# Mutating a nanobody against a DUF1801 protein

The target was a DUF1801 domain-containing protein from an Actinomycetes bacterium: MTVIDDFLVGVKEPQRSVLLELRKVILEFIPDAEECISYNLPCFKVDGKGIAGFDAYKNHNSYFPFSGHVFQELTSELEGYTFTKGSLHFSKDECLPRDLVKRLIEVRLAQAF

The starting nanobody was: QVQLVESGGGLVQAGGSLRLACIASGRIRILYAVAWFRQAPGKEREFVAAIRLSGGSTYYGESVKGRFTISRDNAKNTVYLQMNRLKPEDTAVYFCAADLMVRDTYNRPSYYPFWGQGTQVTVSS

This is the structural model for those sequences.
């Protein structure tokens, strides 16, 4: 049980299951990340830096890369998605593809370190 | 930052052996894997070998399987490439590289944000 597990208890289905899956996928790539709550949302930190985060909203989920420069490197991979510089929207019903999560983390880590 | 320094390159006759070392310094606690790549003149960078720093799993390129061994010394933050039965086609600049995440494969240069400057290996016939 982590602080992210506690956060997700309060999230309704189907988003709870989708975000649990996303948490699992993130930890496959950065298993030693510190799980925390930052800005009132789940966050995964590596060596004190936020690398990935997510939250549930009424009509979608969001992924946060904690950098305004990640998505611009992934424009072709993000075709069909709605995003701002700091937030990537995805379905309440379907997790982000594993390969896209890999790329999001990869680009963020390369920038952060 | 992470710094990688290669050593152990040089000139060797075909059939001989060399041992390369990659010494990591700086924020090394964030590293998940170290790999060796090589580049011969006029060719693209080729995957040689990789080792996961957790668990010690090793991976090899097809052309070096059975001849090269990647290993690490946890106490010295050093990864080694033992190269046996060297051939003229092994002649290349050998680069050490380091990755920040767990992956399914390790053989693409684009996976690696940190690189050494390379060390020349020349195998004479």
């Amino acid at each position: 049980m982590t602080v992210i597990d506690d956060f997700l208890v309060g999230v309704k289905e189907p988003q709870r299951s989708v975000l649990l899956e996303l948490r699992k996928v993130i930890l496959e790539f950065i298993p030693d990340a510190e799980e925390c709550i930052s800005y009132n949302l789940p966050c995964f930190k590596v060596d004190g830096k936020g690398i990935a985060g997510f939250d549930a909203y009424k009509n979608h989920n969001s992924y946060f890369p904690f950098s305004g420069h990640v998505f611009q490197e992934l424009t072709s991979e993000l075709e069909g998605y709605t995003f701002t510089k700091g937030s990537l929207h995805f379905s309440k019903d379907e997790c982000l593809p594993r390969d896209l999560v890999k790329r999001l983390i990869e680009v963020r880590l390369a920038q952060a370190f | 930052q992470v710094q990688l320094v290669e050593s152990g390159g040089g000139l060797v006759q075909a059939g001989g052996s060399l041992r390369l070392a990659c010494i990591a310094s700086g924020r090394i606690r964030i590293l998940y894997a170290v790999a060796w790549f090589r580049q011969a003149p006029g060719k693209e960078r080729e995957f040689v070998a990789a080792i996961r720093l957790s668990g010690g799993s090793t991976y090899y390129g097809e052309s070096v399987k059975g001849r090269f061994t990647i290993s690490r010394d946890n106490a010295k933050n050093t990864v080694y490439l033992q190269m046996n039965r060297l051939k003229p086609e092994d002649t290349a600049v050998y680069f050490c590289a380091a990755d920040l995440m767990v992956r399914d494969t390790y053989n693409r240069p684009s996976y690696y944000p940190f690189w050494g400057q390379g060390t020349q290996v020349t195998v004479s016939s």

The site combined a helical face, including target F29, R98, E106 and L109, with loop residues such as P31, D32, D47 and F113. Numbering is sequential along each chain, and mutations always refer to the nanobody. All structures and binding effects here were computed, not measured. Each round was compared with the parent sequence, the best design up to that point.

## Round 1: Y32T, M101L and V102W

In CDR1, Y32 contacted target P31 and D32. In CDR3, M101 lay against target F29, I105, E106 and L109, while V102 touched F29 and P31. Replacing all three was predicted to be very harmful. No reliable binding mode emerged, and no single mutation could be blamed.

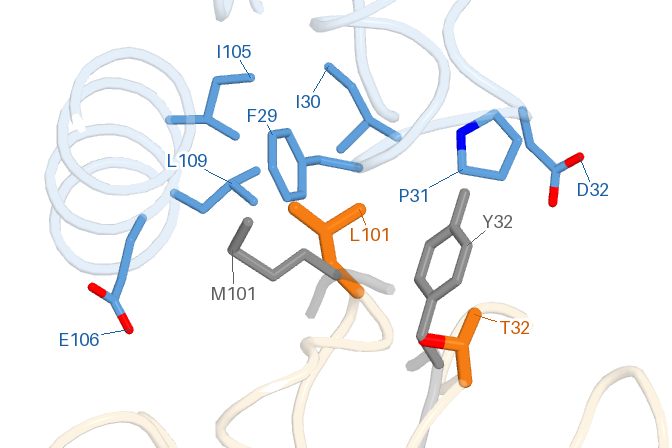
M101L and Y32T, overlaid on the parent's pose near target F29, P31, D32 and L109, with old side chains gray, new ones orange and target residues blue. In every panel, a dashed line is a polar contact in that particular model; a bond that most other predictions lack is treated as absent in the text.

## Round 2: V102Y

Besides its packing, V102 made a backbone-to-backbone hydrogen bond with target F29. The calculation disfavored tyrosine here. The bond and the P31 contact survived, but packing on F29 did not, perhaps because the ring fitted less snugly than compact valine.

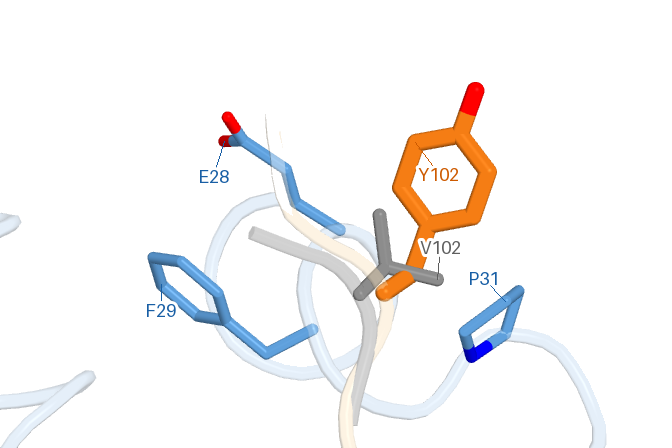
V102Y beside target E28, F29 and P31.

## Round 3: R27F and S110N

R27 in CDR1 formed a salt bridge with target D47 and leaned on target F113, while S110 in CDR3 grazed target E106. The pair was strongly disfavored, leaving the complex without a dependable model. Phenylalanine cannot form that salt bridge, though S110N may also have contributed.

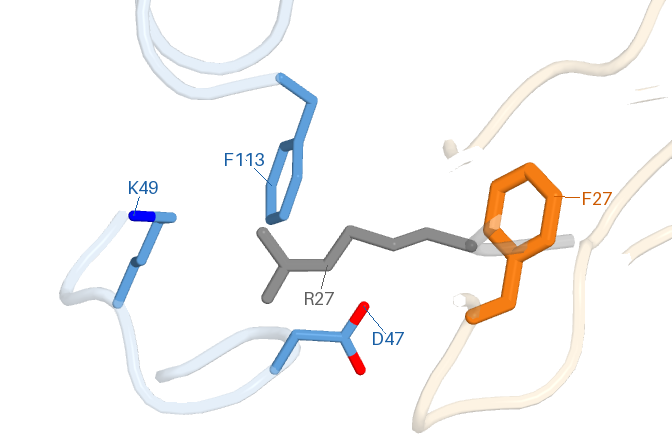
R27F with target D47, K49 and F113.

## Round 4: L100R and S110Y

L100 in CDR3 rested on target L109 and F113, and S110 lay at the edge of the interface. This combination was predicted to be very harmful, and its placement was uncertain. A charge on that hydrophobic patch could be costly, but the mutations were not separated.

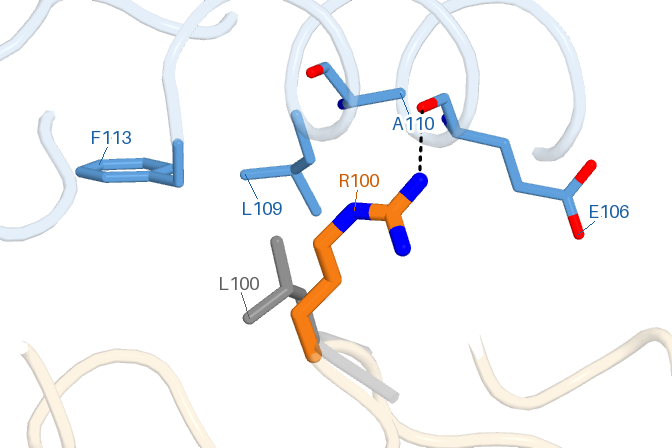
L100R near target E106, L109, A110 and F113.

## Round 5: L100M

The leucine touching target L109 and F113 became methionine. The swap was predicted to be harmless but brought no gain, so it was not kept. Methionine, similarly sized and nonpolar, held the same contacts, although nanobody R103 and F114 stopped packing on target E106 and F113, respectively.

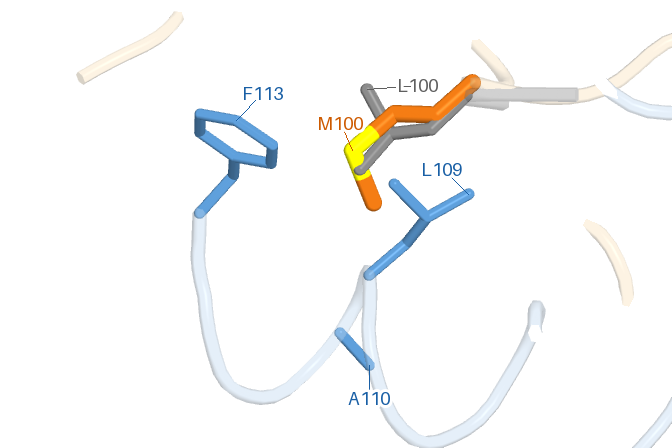
L100M near target L109, A110 and F113.

## Round 6: R27H

R27 paired with target D47 but also sat near positively charged target K49. Histidine was disfavored by the calculation. It offered D47 only a hydrogen bond and no longer packed against the target, suggesting that arginine's charge and reach outweighed any repulsion from K49.

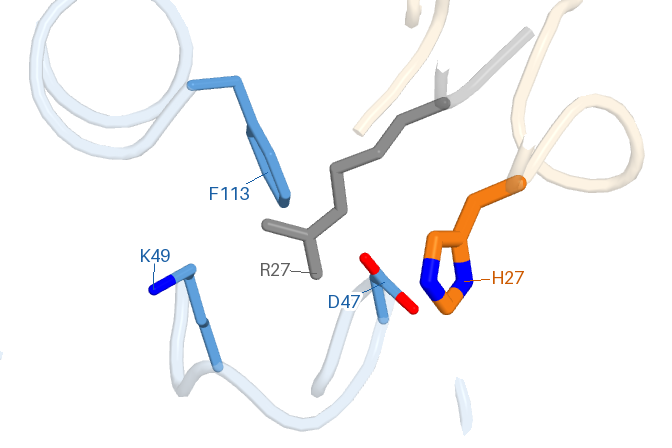
R27H with target D47, K49 and F113.

## Round 7: Y111L

Y111 in CDR3 only brushed target E106. Leucine was predicted to be very harmful, yielding no trustworthy complex. So faint a contact does not explain this; the tyrosine may have supported the shape of CDR3.

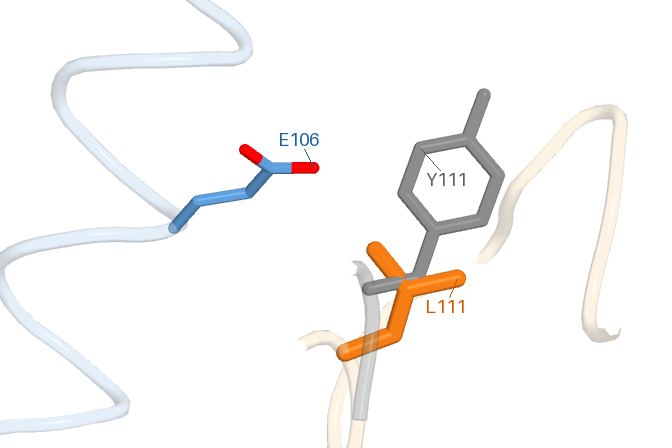
Y111L near target E106.

## Round 8: M101T and R103V

M101 nestled among target F29, I105 and L109, and R103 made a salt bridge with target E106. The calculation strongly disfavored the pair and settled on no convincing orientation. These short, branched replacements removed both hydrophobic reach and a charge, and either loss could have mattered.

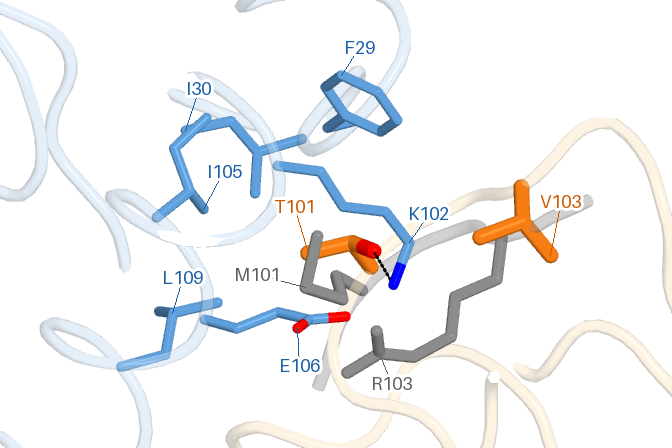
M101T and R103V near target F29, I105, E106 and L109.

## Round 9: S57T and P113F

Neither S57 in CDR2 nor P113 in CDR3 consistently touched the target. Together, the mutations were predicted to be helpful, and both entered the parent sequence. The nanobody's new F113 packed on target L109 and A110, while T57 made no lasting contact. Added hydrophobic coverage was a plausible reason, although P113F was never tested alone.

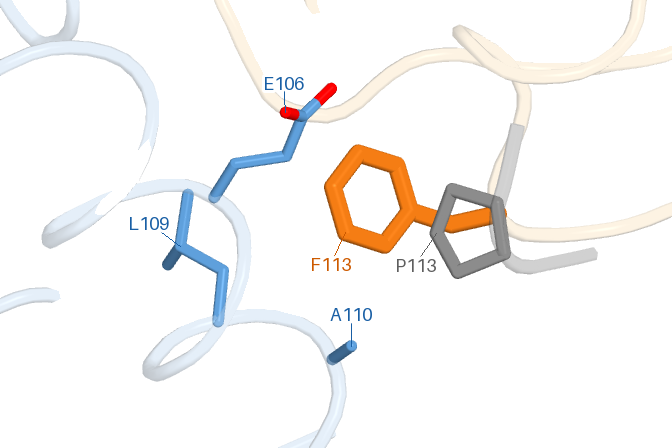
P113F near target E106, L109 and A110.

## Round 10: F114T

F114 in CDR3 lay against target F113. Threonine was strongly disfavored by the calculation. It kept no stable contact with the target, probably being too short to replace the packing between aromatic rings.

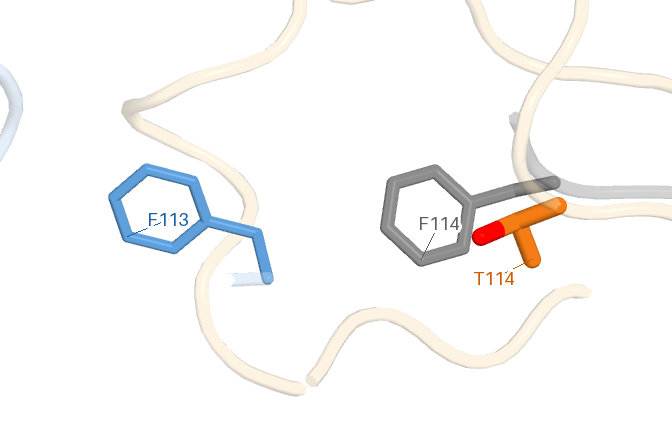
F114T near target F113.

## Round 11: L100Y

L100 still covered target L109 and F113. Tyrosine was predicted to be very harmful, and the nanobody could not be placed reliably. Since methionine had been tolerated, the rigid ring or its polar hydroxyl may have fitted poorly.

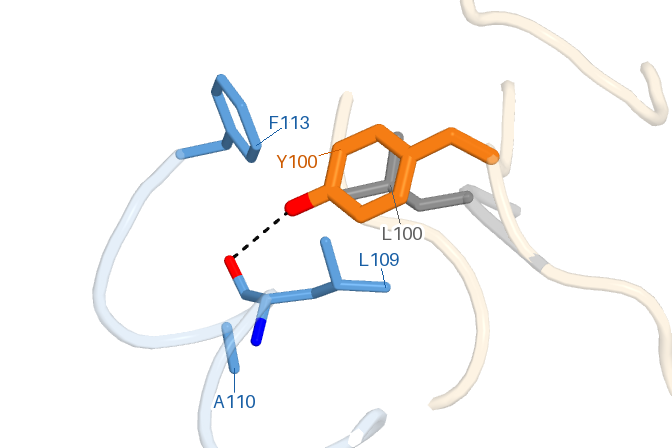
L100Y near target L109, A110 and F113.

## Round 12: Y32H, L100T and R103F

Y32 hydrogen-bonded to target D32, L100 touched target L109 and F113, and R103 paired with target E106. The calculation strongly disfavored this set, giving no credible binding mode. With polar and hydrophobic contacts altered together, the cause remained unresolved.

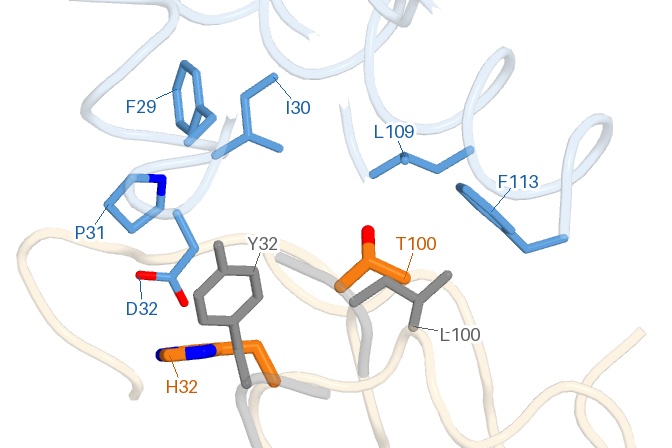
Y32H and L100T near target P31, D32, L109 and F113.

## Round 13: L100M

Methionine again replaced the leucine on target L109 and F113, now in a parent carrying S57T and P113F. This time it was favored by the calculation and carried forward. Its contact partners were unchanged and did not explain the gain. The flexible chain may have fitted better alongside the nanobody's F113, which shared target L109.

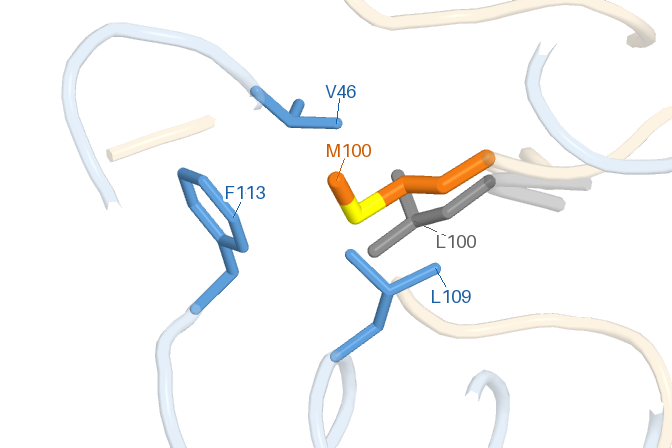
L100M near target V46, L109 and F113.

## Round 14: R27N, Y32W and V102W

R27 paired with target D47, Y32 hydrogen-bonded to target D32, and V102 touched target F29 and P31. The combination was predicted to be harmful. N27 made only a hydrogen bond to D47, W32 packed without hydrogen bonding, and W102 kept its backbone bond while reaching target E28. Nanobody D104 also approached like-charged E28, and I30 and F114 lost some packing. Poorer charge pairing may have contributed.

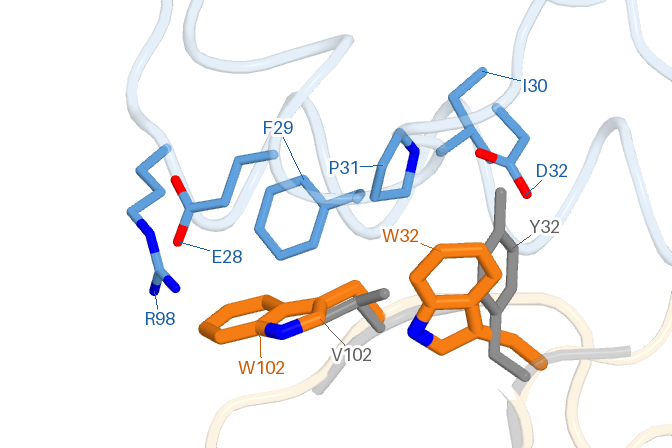
V102W and Y32W near target E28, F29, P31 and D32.

## Round 15: Y32F, M101Y and V102A

Y32 and V102 both touched target P31, while M101 lay against target F29 and the helix spanning K102 to L109. The calculation strongly disfavored these mutations and left the binding geometry in doubt. Crowding at position 101 was one possible, untested cause.

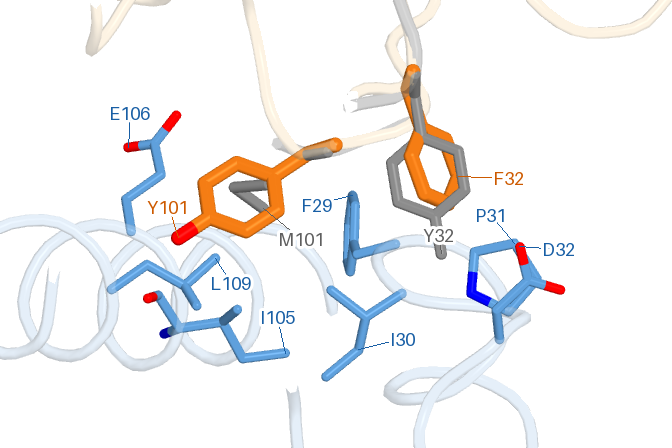
M101Y and Y32F, overlaid on the parent's pose near target F29, P31, D32 and L109.

## Round 16: R29K, Y32I and R103M

R29 in CDR1 and R103 formed salt bridges with target D47 and E106, respectively, and Y32 contacted target P31 and D32. The trio was predicted to be very harmful, with no dependable arrangement of the complex. Lysine preserved a charge whereas methionine removed one, but individual effects were unknown.

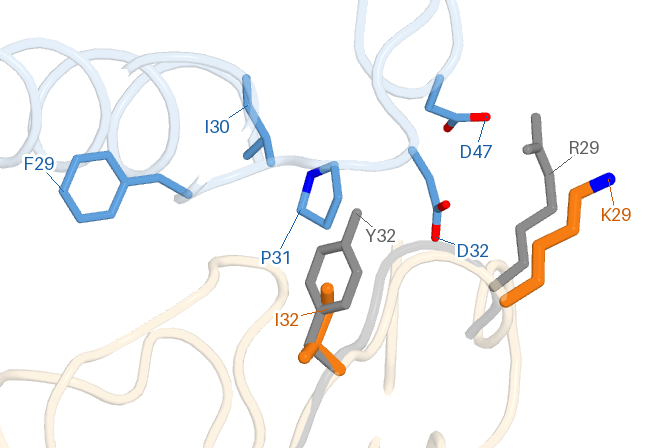
Y32I and R29K, overlaid on the parent's pose near target P31, D32 and D47.

## Round 17: R27E

R27 packed against target D47 and balanced its charge. Glutamate was strongly disfavored by the calculation. It set one acid beside another, and nanobody I30 and F114 lost packing on target D47 and F113, respectively. Repulsion probably loosened this side of the interface.

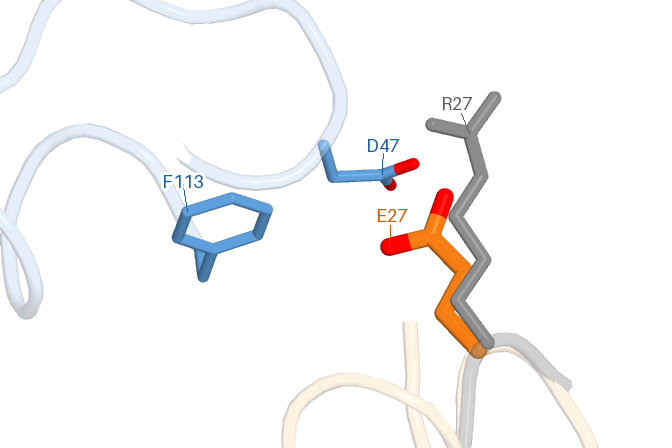
R27E near target D47 and F113.

## Round 18: I28T, Y32L and G55S

I28 in CDR1 and G55 in CDR2 had no persistent target contacts, whereas Y32 packed on target P31 and hydrogen-bonded to D32. The set was predicted to be helpful and was retained. L32 only skimmed target F29, P31 and D32, so tyrosine's hydrogen bonds appeared dispensable, and T28 and S55 made no lasting contacts. Nanobody R29 gained packing on target D47, while R27 shifted toward target F113 and K49, keeping its salt bridge. CDR1 may have settled more favorably, but no single mutation could be credited.

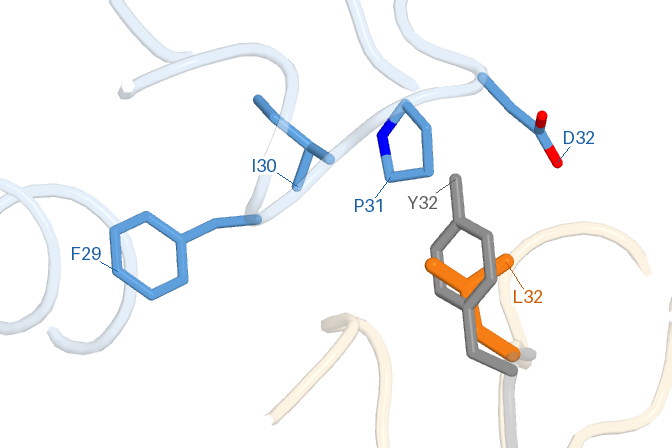
Y32L near target F29, I30, P31 and D32.

## The best design and what the predictions favored

The best design carried I28T, Y32L, G55S, S57T, L100M and P113F: QVQLVESGGGLVQAGGSLRLACIASGRTRILLAVAWFRQAPGKEREFVAAIRLSSGTTYYGESVKGRFTISRDNAKNTVYLQMNRLKPEDTAVYFCAADMMVRDTYNRPSYYFFWGQGTQVTVSS

It was predicted to be a large improvement over the start, with a confidently modelled interface.

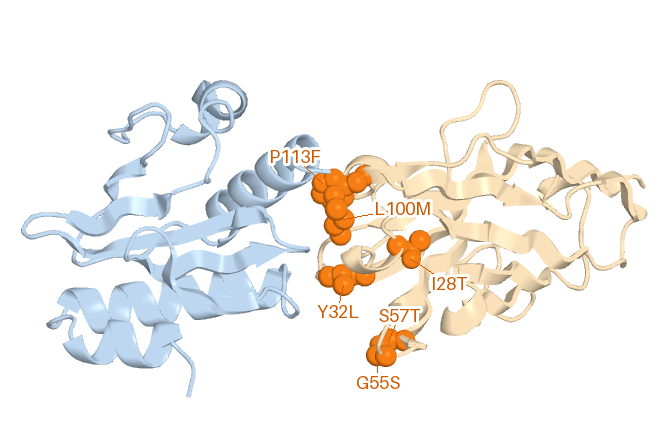
The final complex, with the target pale blue, the nanobody pale orange and side chains differing from the start as orange spheres.

The predictions favored hydrophobic coverage of target F29, I105, L109, A110 and F113. The nanobody supplied it with flexible methionines at 100 and 101, phenylalanines at 113 and 114, and I30. Compact V102 touched target P31 and hydrogen-bonded to the backbone of F29.

Around this core, the favored design matched charges: nanobody R27 and R29 with target D47, R103 with target E106, and D104 with target R98. Single mutations supported arginine most directly at position 27, while position 32 appeared not to need an aromatic ring.

The calculations argued against an acid or histidine at nanobody position 27, tyrosine at 100 or 102, and shrinking Y111 or F114. Variants replacing M101 or R103 were also disfavored, though always alongside other mutations.